# Reading an antibody interface with a bacterial DUF5678 protein

An arginine projects from a strand of the target, a bacterial DUF5678 domain-containing protein, and meets both acidic and aromatic side chains of an antibody Fv. From there, the site runs across a helix and into a charged loop.

Target sequence: MSKKELFEKNLVLTTEFSRYVLEHPEVAEQIPKDAVVVILPEYDQEIAGENLKVAEARREKNQPMILVRVKRLAPPRKSRLIRPIVEMVPA

Starting antibody: VH: EVQLVESGGGLVQPGGSLRLSCAASGFTFSSHYMVWVRQAPGKGLEWVAFIFDDGSLPYYADTMKGRFTISRDNSKNTLYLQMNSLRAEDTAVYYCTRDSRLDYLLDVWGQGTLVTVSS VL: DIQMTQSPSSLSASVGDRVTITCSASSSRGYVYWYQQKPGKSPKPWIYRDSNLASGVPSRFSGSGSGTDFTLTISSLQPEDFATYYCQHGRILDPTFGQGTKVEIK

Numbering is sequential along each chain and follows no antibody scheme. Structures and binding changes alike come from a model's assessment of each mutant, not from measurement. Each mutant is built on, and compared with, the best design so far, and its edits carry forward only if it does better.

## The heavy chain beside target E42 and R69

Problem: Would heavy-chain S56N help or hurt the interaction with the target?

Solution: Neither, really, according to the prediction. Serine in this CDR-H2 position rests against target E42 and hydrogen-bonds to it. Asparagine, also neutral and polar, does the same. The starting design stays.

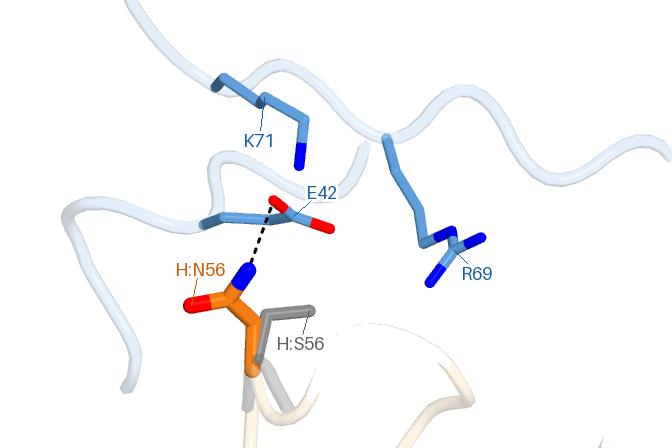
Heavy-chain S56N near target E42, R69 and K71, with the old side chain gray, the new one orange and target residues blue. Here and below, any dashes link polar atoms that lie close in one sampled model; a bond that most other predictions lack is treated as absent in the text.

Problem: Before I put heavy-chain D53L/S56E on the order sheet, tell me: does it hurt binding?

Solution: Yes, predicted binding suffers. Heavy-chain D53 forms a salt bridge with target R69, which leucine only grazes. Glutamate at 56 replaces a hydrogen bond to target E42 with a nearby like charge. Either change could be responsible.

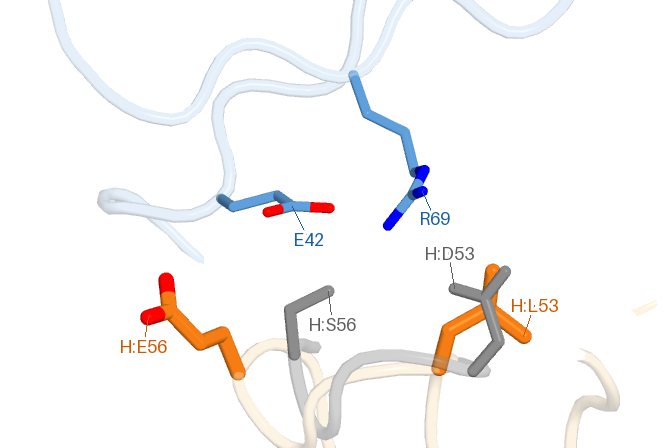
Heavy-chain D53L/S56E with target E42 and R69.

## Across the strands, helix and loop

Problem: Is the interaction likely to be reinforced by heavy-chain F52I/light-chain Y31Q?

Solution: No, it is predicted to be severely undermined. Heavy-chain F52 lies against target L40, L67 and R69, while light-chain Y31 leans on target K61 and hydrogen-bonds to N62. With both rings gone, the model cannot place the antibody reliably, and the blame cannot be divided.

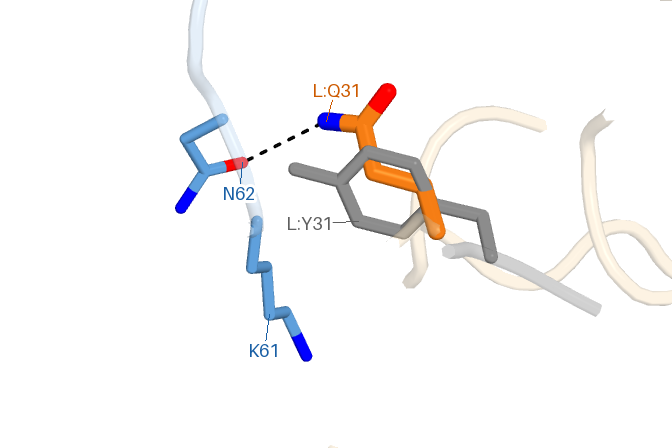
Light-chain Y31Q with target K61 and N62.

Problem: What does light-chain L93S do to the strength of the complex?

Solution: It weakens the modelled complex greatly. This CDR-L3 leucine sits on target helix residues L52 and K53, and its backbone hydrogen-bonds to target E56. The mutant has no dependable pose, perhaps because serine is too small and polar to cover that surface.

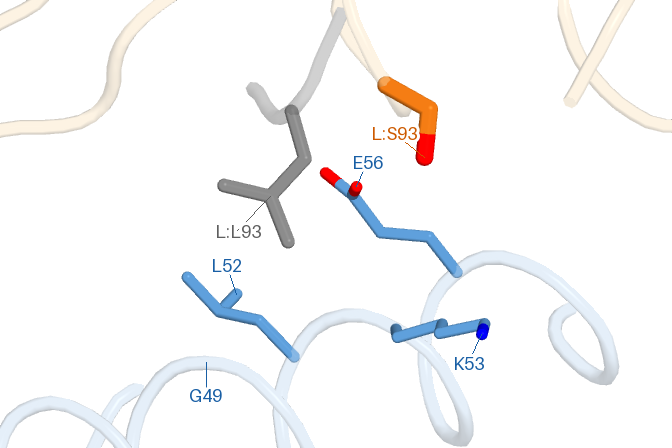
Light-chain L93S laid onto the earlier pose, with target L52, K53 and E56.

Problem: Does heavy-chain F52I/S56D strengthen binding to the target?

Solution: No, predicted binding gets much weaker, and the antibody's placement becomes uncertain. Isoleucine removes the flat ring covering target L40, L67 and R69. Aspartate puts an acid where serine hydrogen-bonds to target E42. Both are plausible costs.

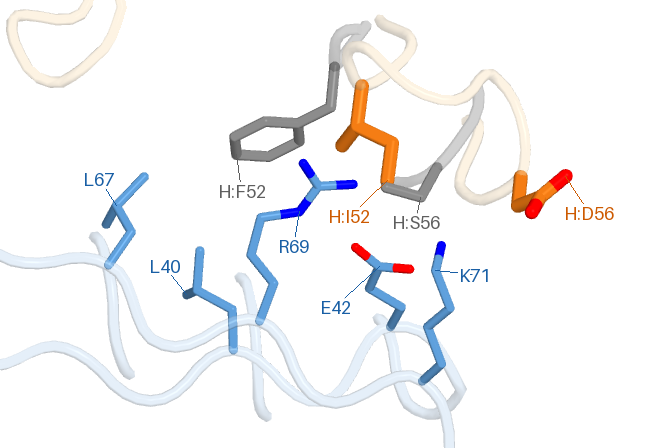
Heavy-chain F52I/S56D with target L40, E42, L67 and R69.

Problem: Would heavy-chain Y33E/light-chain I92R help or hurt the interaction?

Solution: Hurt, and badly, the model predicts. Heavy-chain Y33, in CDR-H1, only brushes target L67 and R69. Light-chain I92 presses against target L52, its backbone bonded to target E56. New charges may be unwelcome beside these leucines, but no trustworthy structure emerges to show it.

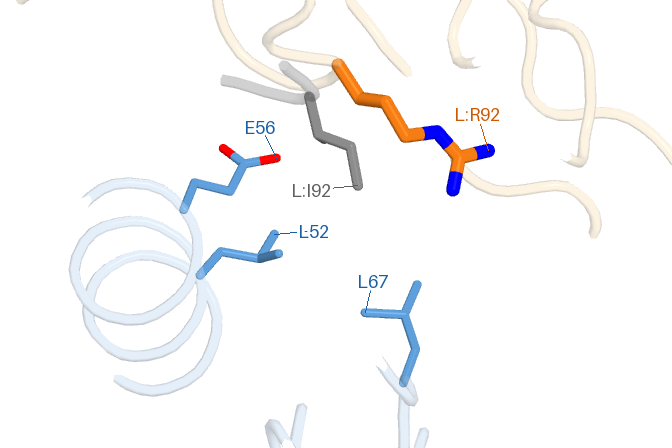
Light-chain I92R laid onto the earlier pose, with target L52, E56 and L67.

Problem: Before I order heavy-chain F52Q, does it hurt binding?

Solution: Yes, computed binding suffers heavily, with no clear docking arrangement. This time the position changes alone. Flexible, polar glutamine probably cannot replace a broad ring against target L40, L67 and R69, which also fits both mutants containing F52I.

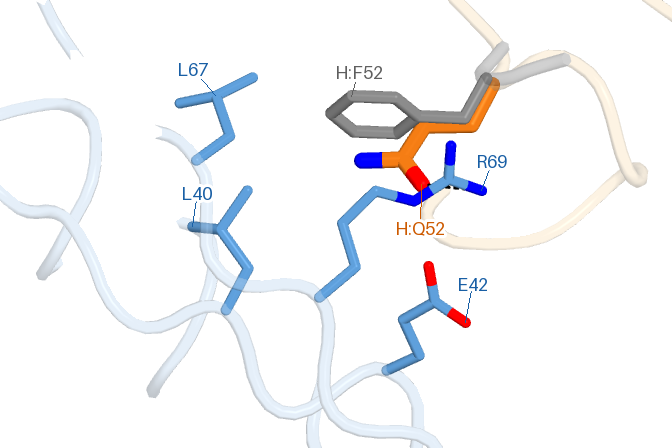
Heavy-chain F52Q with target L40, E42, L67 and R69.

## Along the target helix

Problem: Is heavy-chain L57T likely to reinforce the interaction?

Solution: No, it is expected to undermine it sharply. This CDR-H2 leucine reaches target L40, E42, Q45 and A48, spanning strand and helix. Shorter, more polar threonine presumably underfills that space, although the mutant's pose is too uncertain to tell.

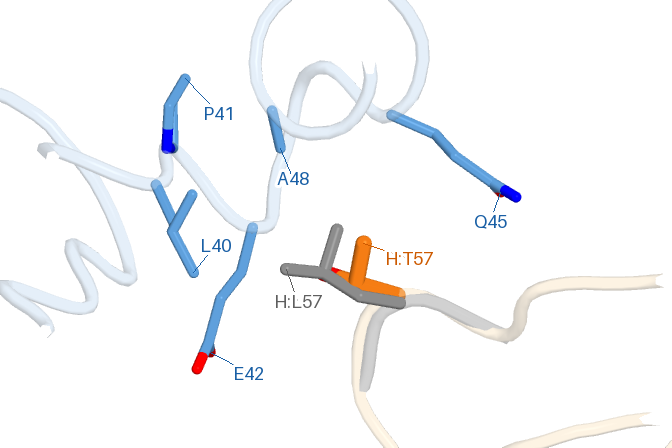
Heavy-chain L57T laid onto the earlier pose, with target L40, E42, Q45 and A48.

Problem: What does light-chain I92K do to the strength of the complex?

Solution: It weakens it drastically in the prediction, leaving no settled binding mode. Lysine could in principle keep the backbone bond to target E56, so the likelier trouble is trading isoleucine's greasy contact with target L52 for a charge. The mutant containing I92R agrees.

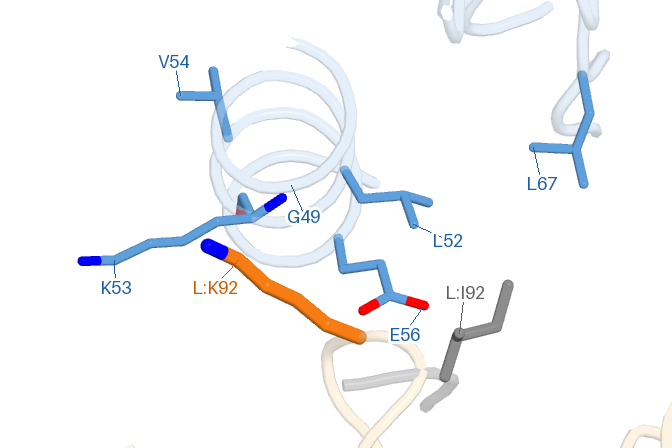
Light-chain I92K laid onto the earlier pose, with target L52, K53 and E56.

Problem: Does heavy-chain Y59D strengthen binding?

Solution: No, modelled binding gets far weaker, and the geometry is unresolved. Tyrosine lies along target Q45 and G49 and hydrogen-bonds to the G49 backbone. Glycine leaves a flat spot on a helix, which probably suits a ring better than a short acid. The starting design remains the best design so far.

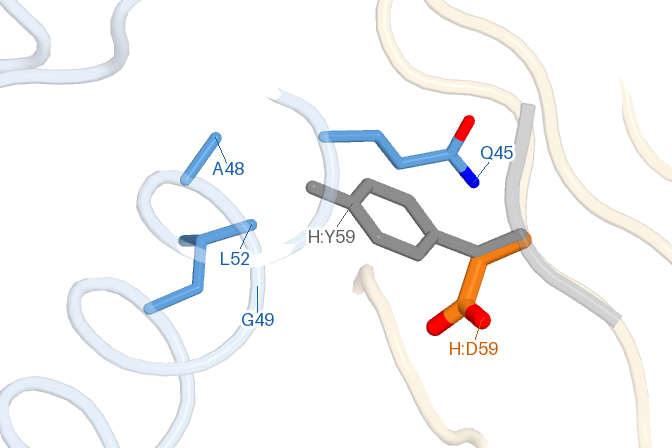
Heavy-chain Y59D laid onto the earlier pose, with target Q45, G49 and L52.

## CDR-H2 from strand to helix

Problem: Would heavy-chain D54T help or hurt the interaction?

Solution: Help, the model predicts. Aspartate forms salt bridges with target R69 and K71 but also sits near negatively charged target E42. Threonine gives up the bridges and hydrogen-bonds to R69. Relief from repulsion seems to outweigh the lost attraction, and D54T carries forward.

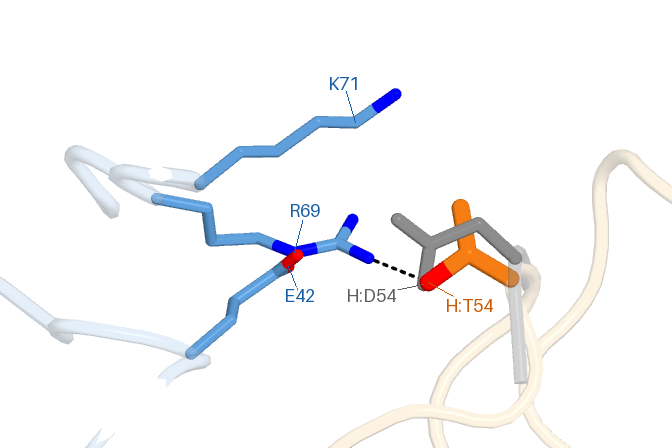
Heavy-chain D54T with target E42, R69 and K71.

Problem: Before heavy-chain P58K/Y59F goes on the order sheet, does it hurt binding?

Solution: No, it actually helps predicted binding. Lysine keeps proline's backbone hydrogen bond to target Q45, though not its packing there. Phenylalanine loses tyrosine's bonds to the target backbone at Q45 and G49, and the ring now covers G49 and L52 instead of Q45 and G49.

Elsewhere, heavy-chain Y33 gains a hydrogen bond to target R69, and heavy-chain L57 picks up contact with target L40. A snugger hydrophobic fit may explain the gain, but neither edit is tested alone. Both join D54T in the best design so far.

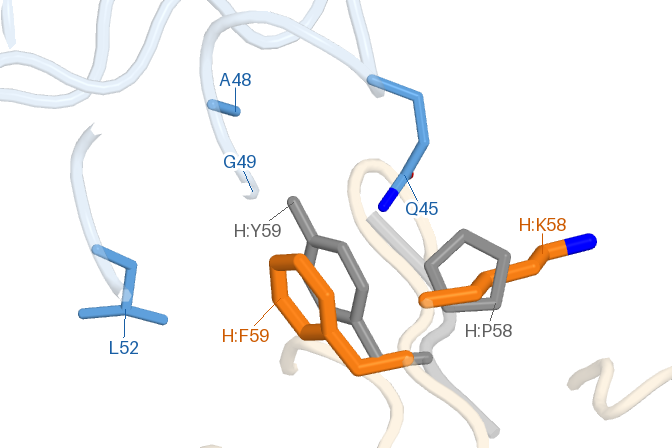
Heavy-chain P58K/Y59F with target Q45, G49 and L52.

## The light chain and CDR-H3

Problem: Is the interaction likely to be reinforced by light-chain L93W?

Solution: No, the model suggests it is undermined. Tryptophan contacts target K53 and E56 but loses leucine's contact with L52 and its backbone bond to E56. Heavy-chain T54 also loses its bond to target R69. Together with L93S, this points to a leucine-sized space.

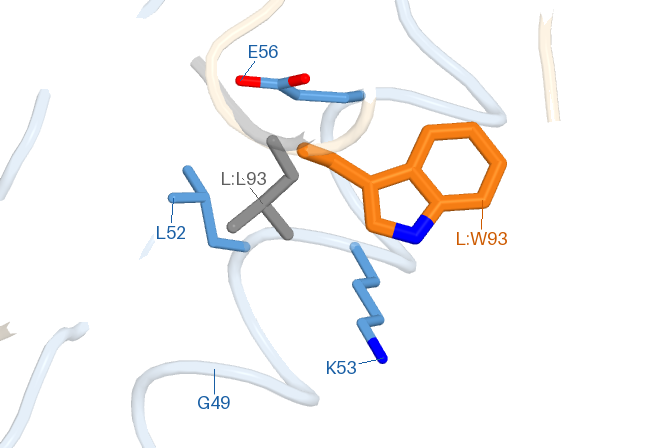
Light-chain L93W with target L52, K53 and E56.

Problem: What does heavy-chain L106H do to the strength of the complex?

Solution: Nothing notable is predicted. Neither leucine nor histidine at this CDR-H3 position touches the target consistently, which probably explains the indifference. The edit is not kept.

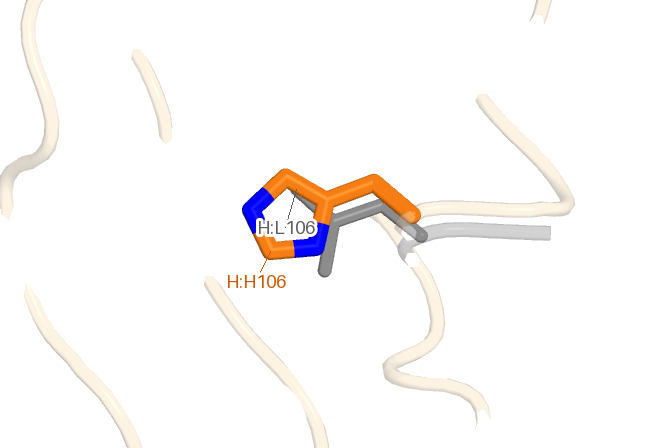
Heavy-chain L106H, with no target residue close enough to draw.

Problem: Does light-chain Y31I strengthen binding?

Solution: No, computed binding gets weaker. This CDR-L1 tyrosine rests on target K61 and hydrogen-bonds to N62, while isoleucine, shorter and without a hydroxyl, hardly reaches either. Light-chain R29 also loses its bond to the backbone of target R58, suggesting a looser hold nearby.

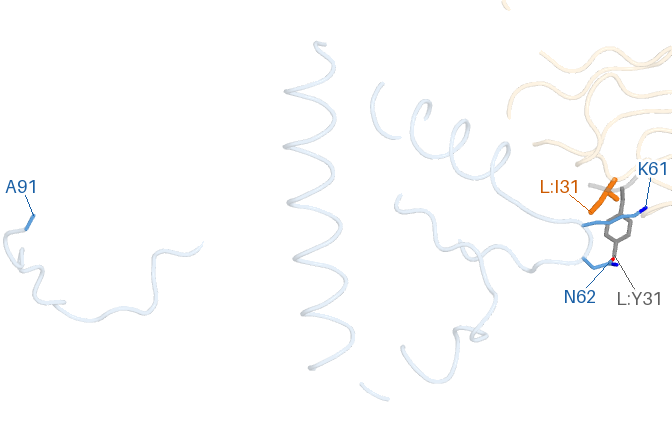
Light-chain Y31I with target K61 and N62.

Problem: Would heavy-chain Y104F/light-chain R91S help or hurt the interaction?

Solution: Hurt, by the model's estimate. Without its hydroxyl, the heavy-chain ring loses hydrogen bonds to target E56 and R59 and merely skims R59 and M65. Light-chain R91's salt bridge with target E56 becomes a serine hydrogen bond, and light-chain R29 lets go of the target R58 backbone while gaining contact with A57. Either edit could account for the loss.

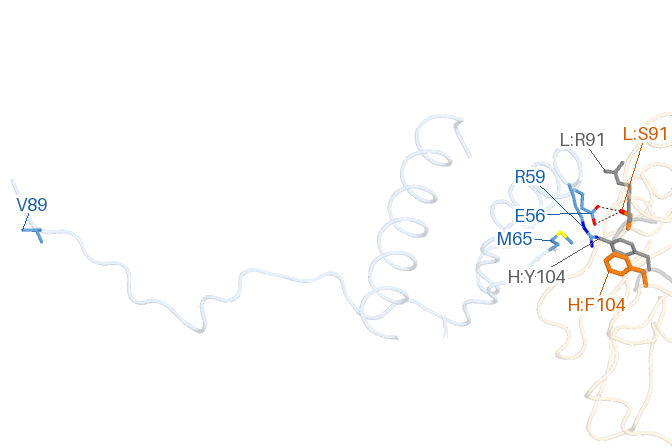
Heavy-chain Y104F/light-chain R91S with target E56, R59 and M65.

## The whole interface

The best design overall carries heavy-chain D54T/P58K/Y59F. It is predicted to bind far better than the starting antibody, with moderate confidence in the modelled interface.

Final antibody: VH: EVQLVESGGGLVQPGGSLRLSCAASGFTFSSHYMVWVRQAPGKGLEWVAFIFDTGSLKFYADTMKGRFTISRDNSKNTLYLQMNSLRAEDTAVYYCTRDSRLDYLLDVWGQGTLVTVSS VL: DIQMTQSPSSLSASVGDRVTITCSASSSRGYVYWYQQKPGKSPKPWIYRDSNLASGVPSRFSGSGSGTDFTLTISSLQPEDFATYYCQHGRILDPTFGQGTKVEIK

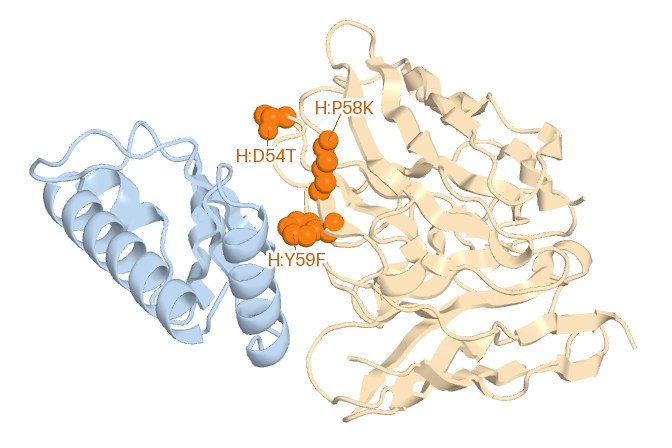
The final complex, with the target pale blue, the antibody pale orange and the heavy-chain D54T/P58K/Y59F side chains as orange spheres.

The predictions favor well-fitted hydrophobic side chains across the target's strands and helix: aromatic rings at heavy-chain 52 and 59, leucine at heavy-chain 57, and isoleucine and leucine at light-chain 92 and 93.

Around these, they favor matched polar partners. Heavy-chain D53 pairs with target R69, while neutral hydrogen-bonding residues suit heavy-chain 54 and 56 beside target E42. Light-chain Y31 holds target K61 and N62, and heavy-chain Y104 and light-chain R91, tested only together, engage target E56.

They argue against acids close to target E42, small polar or charged replacements at the hydrophobic contacts, and tryptophan's bulk at light-chain 93.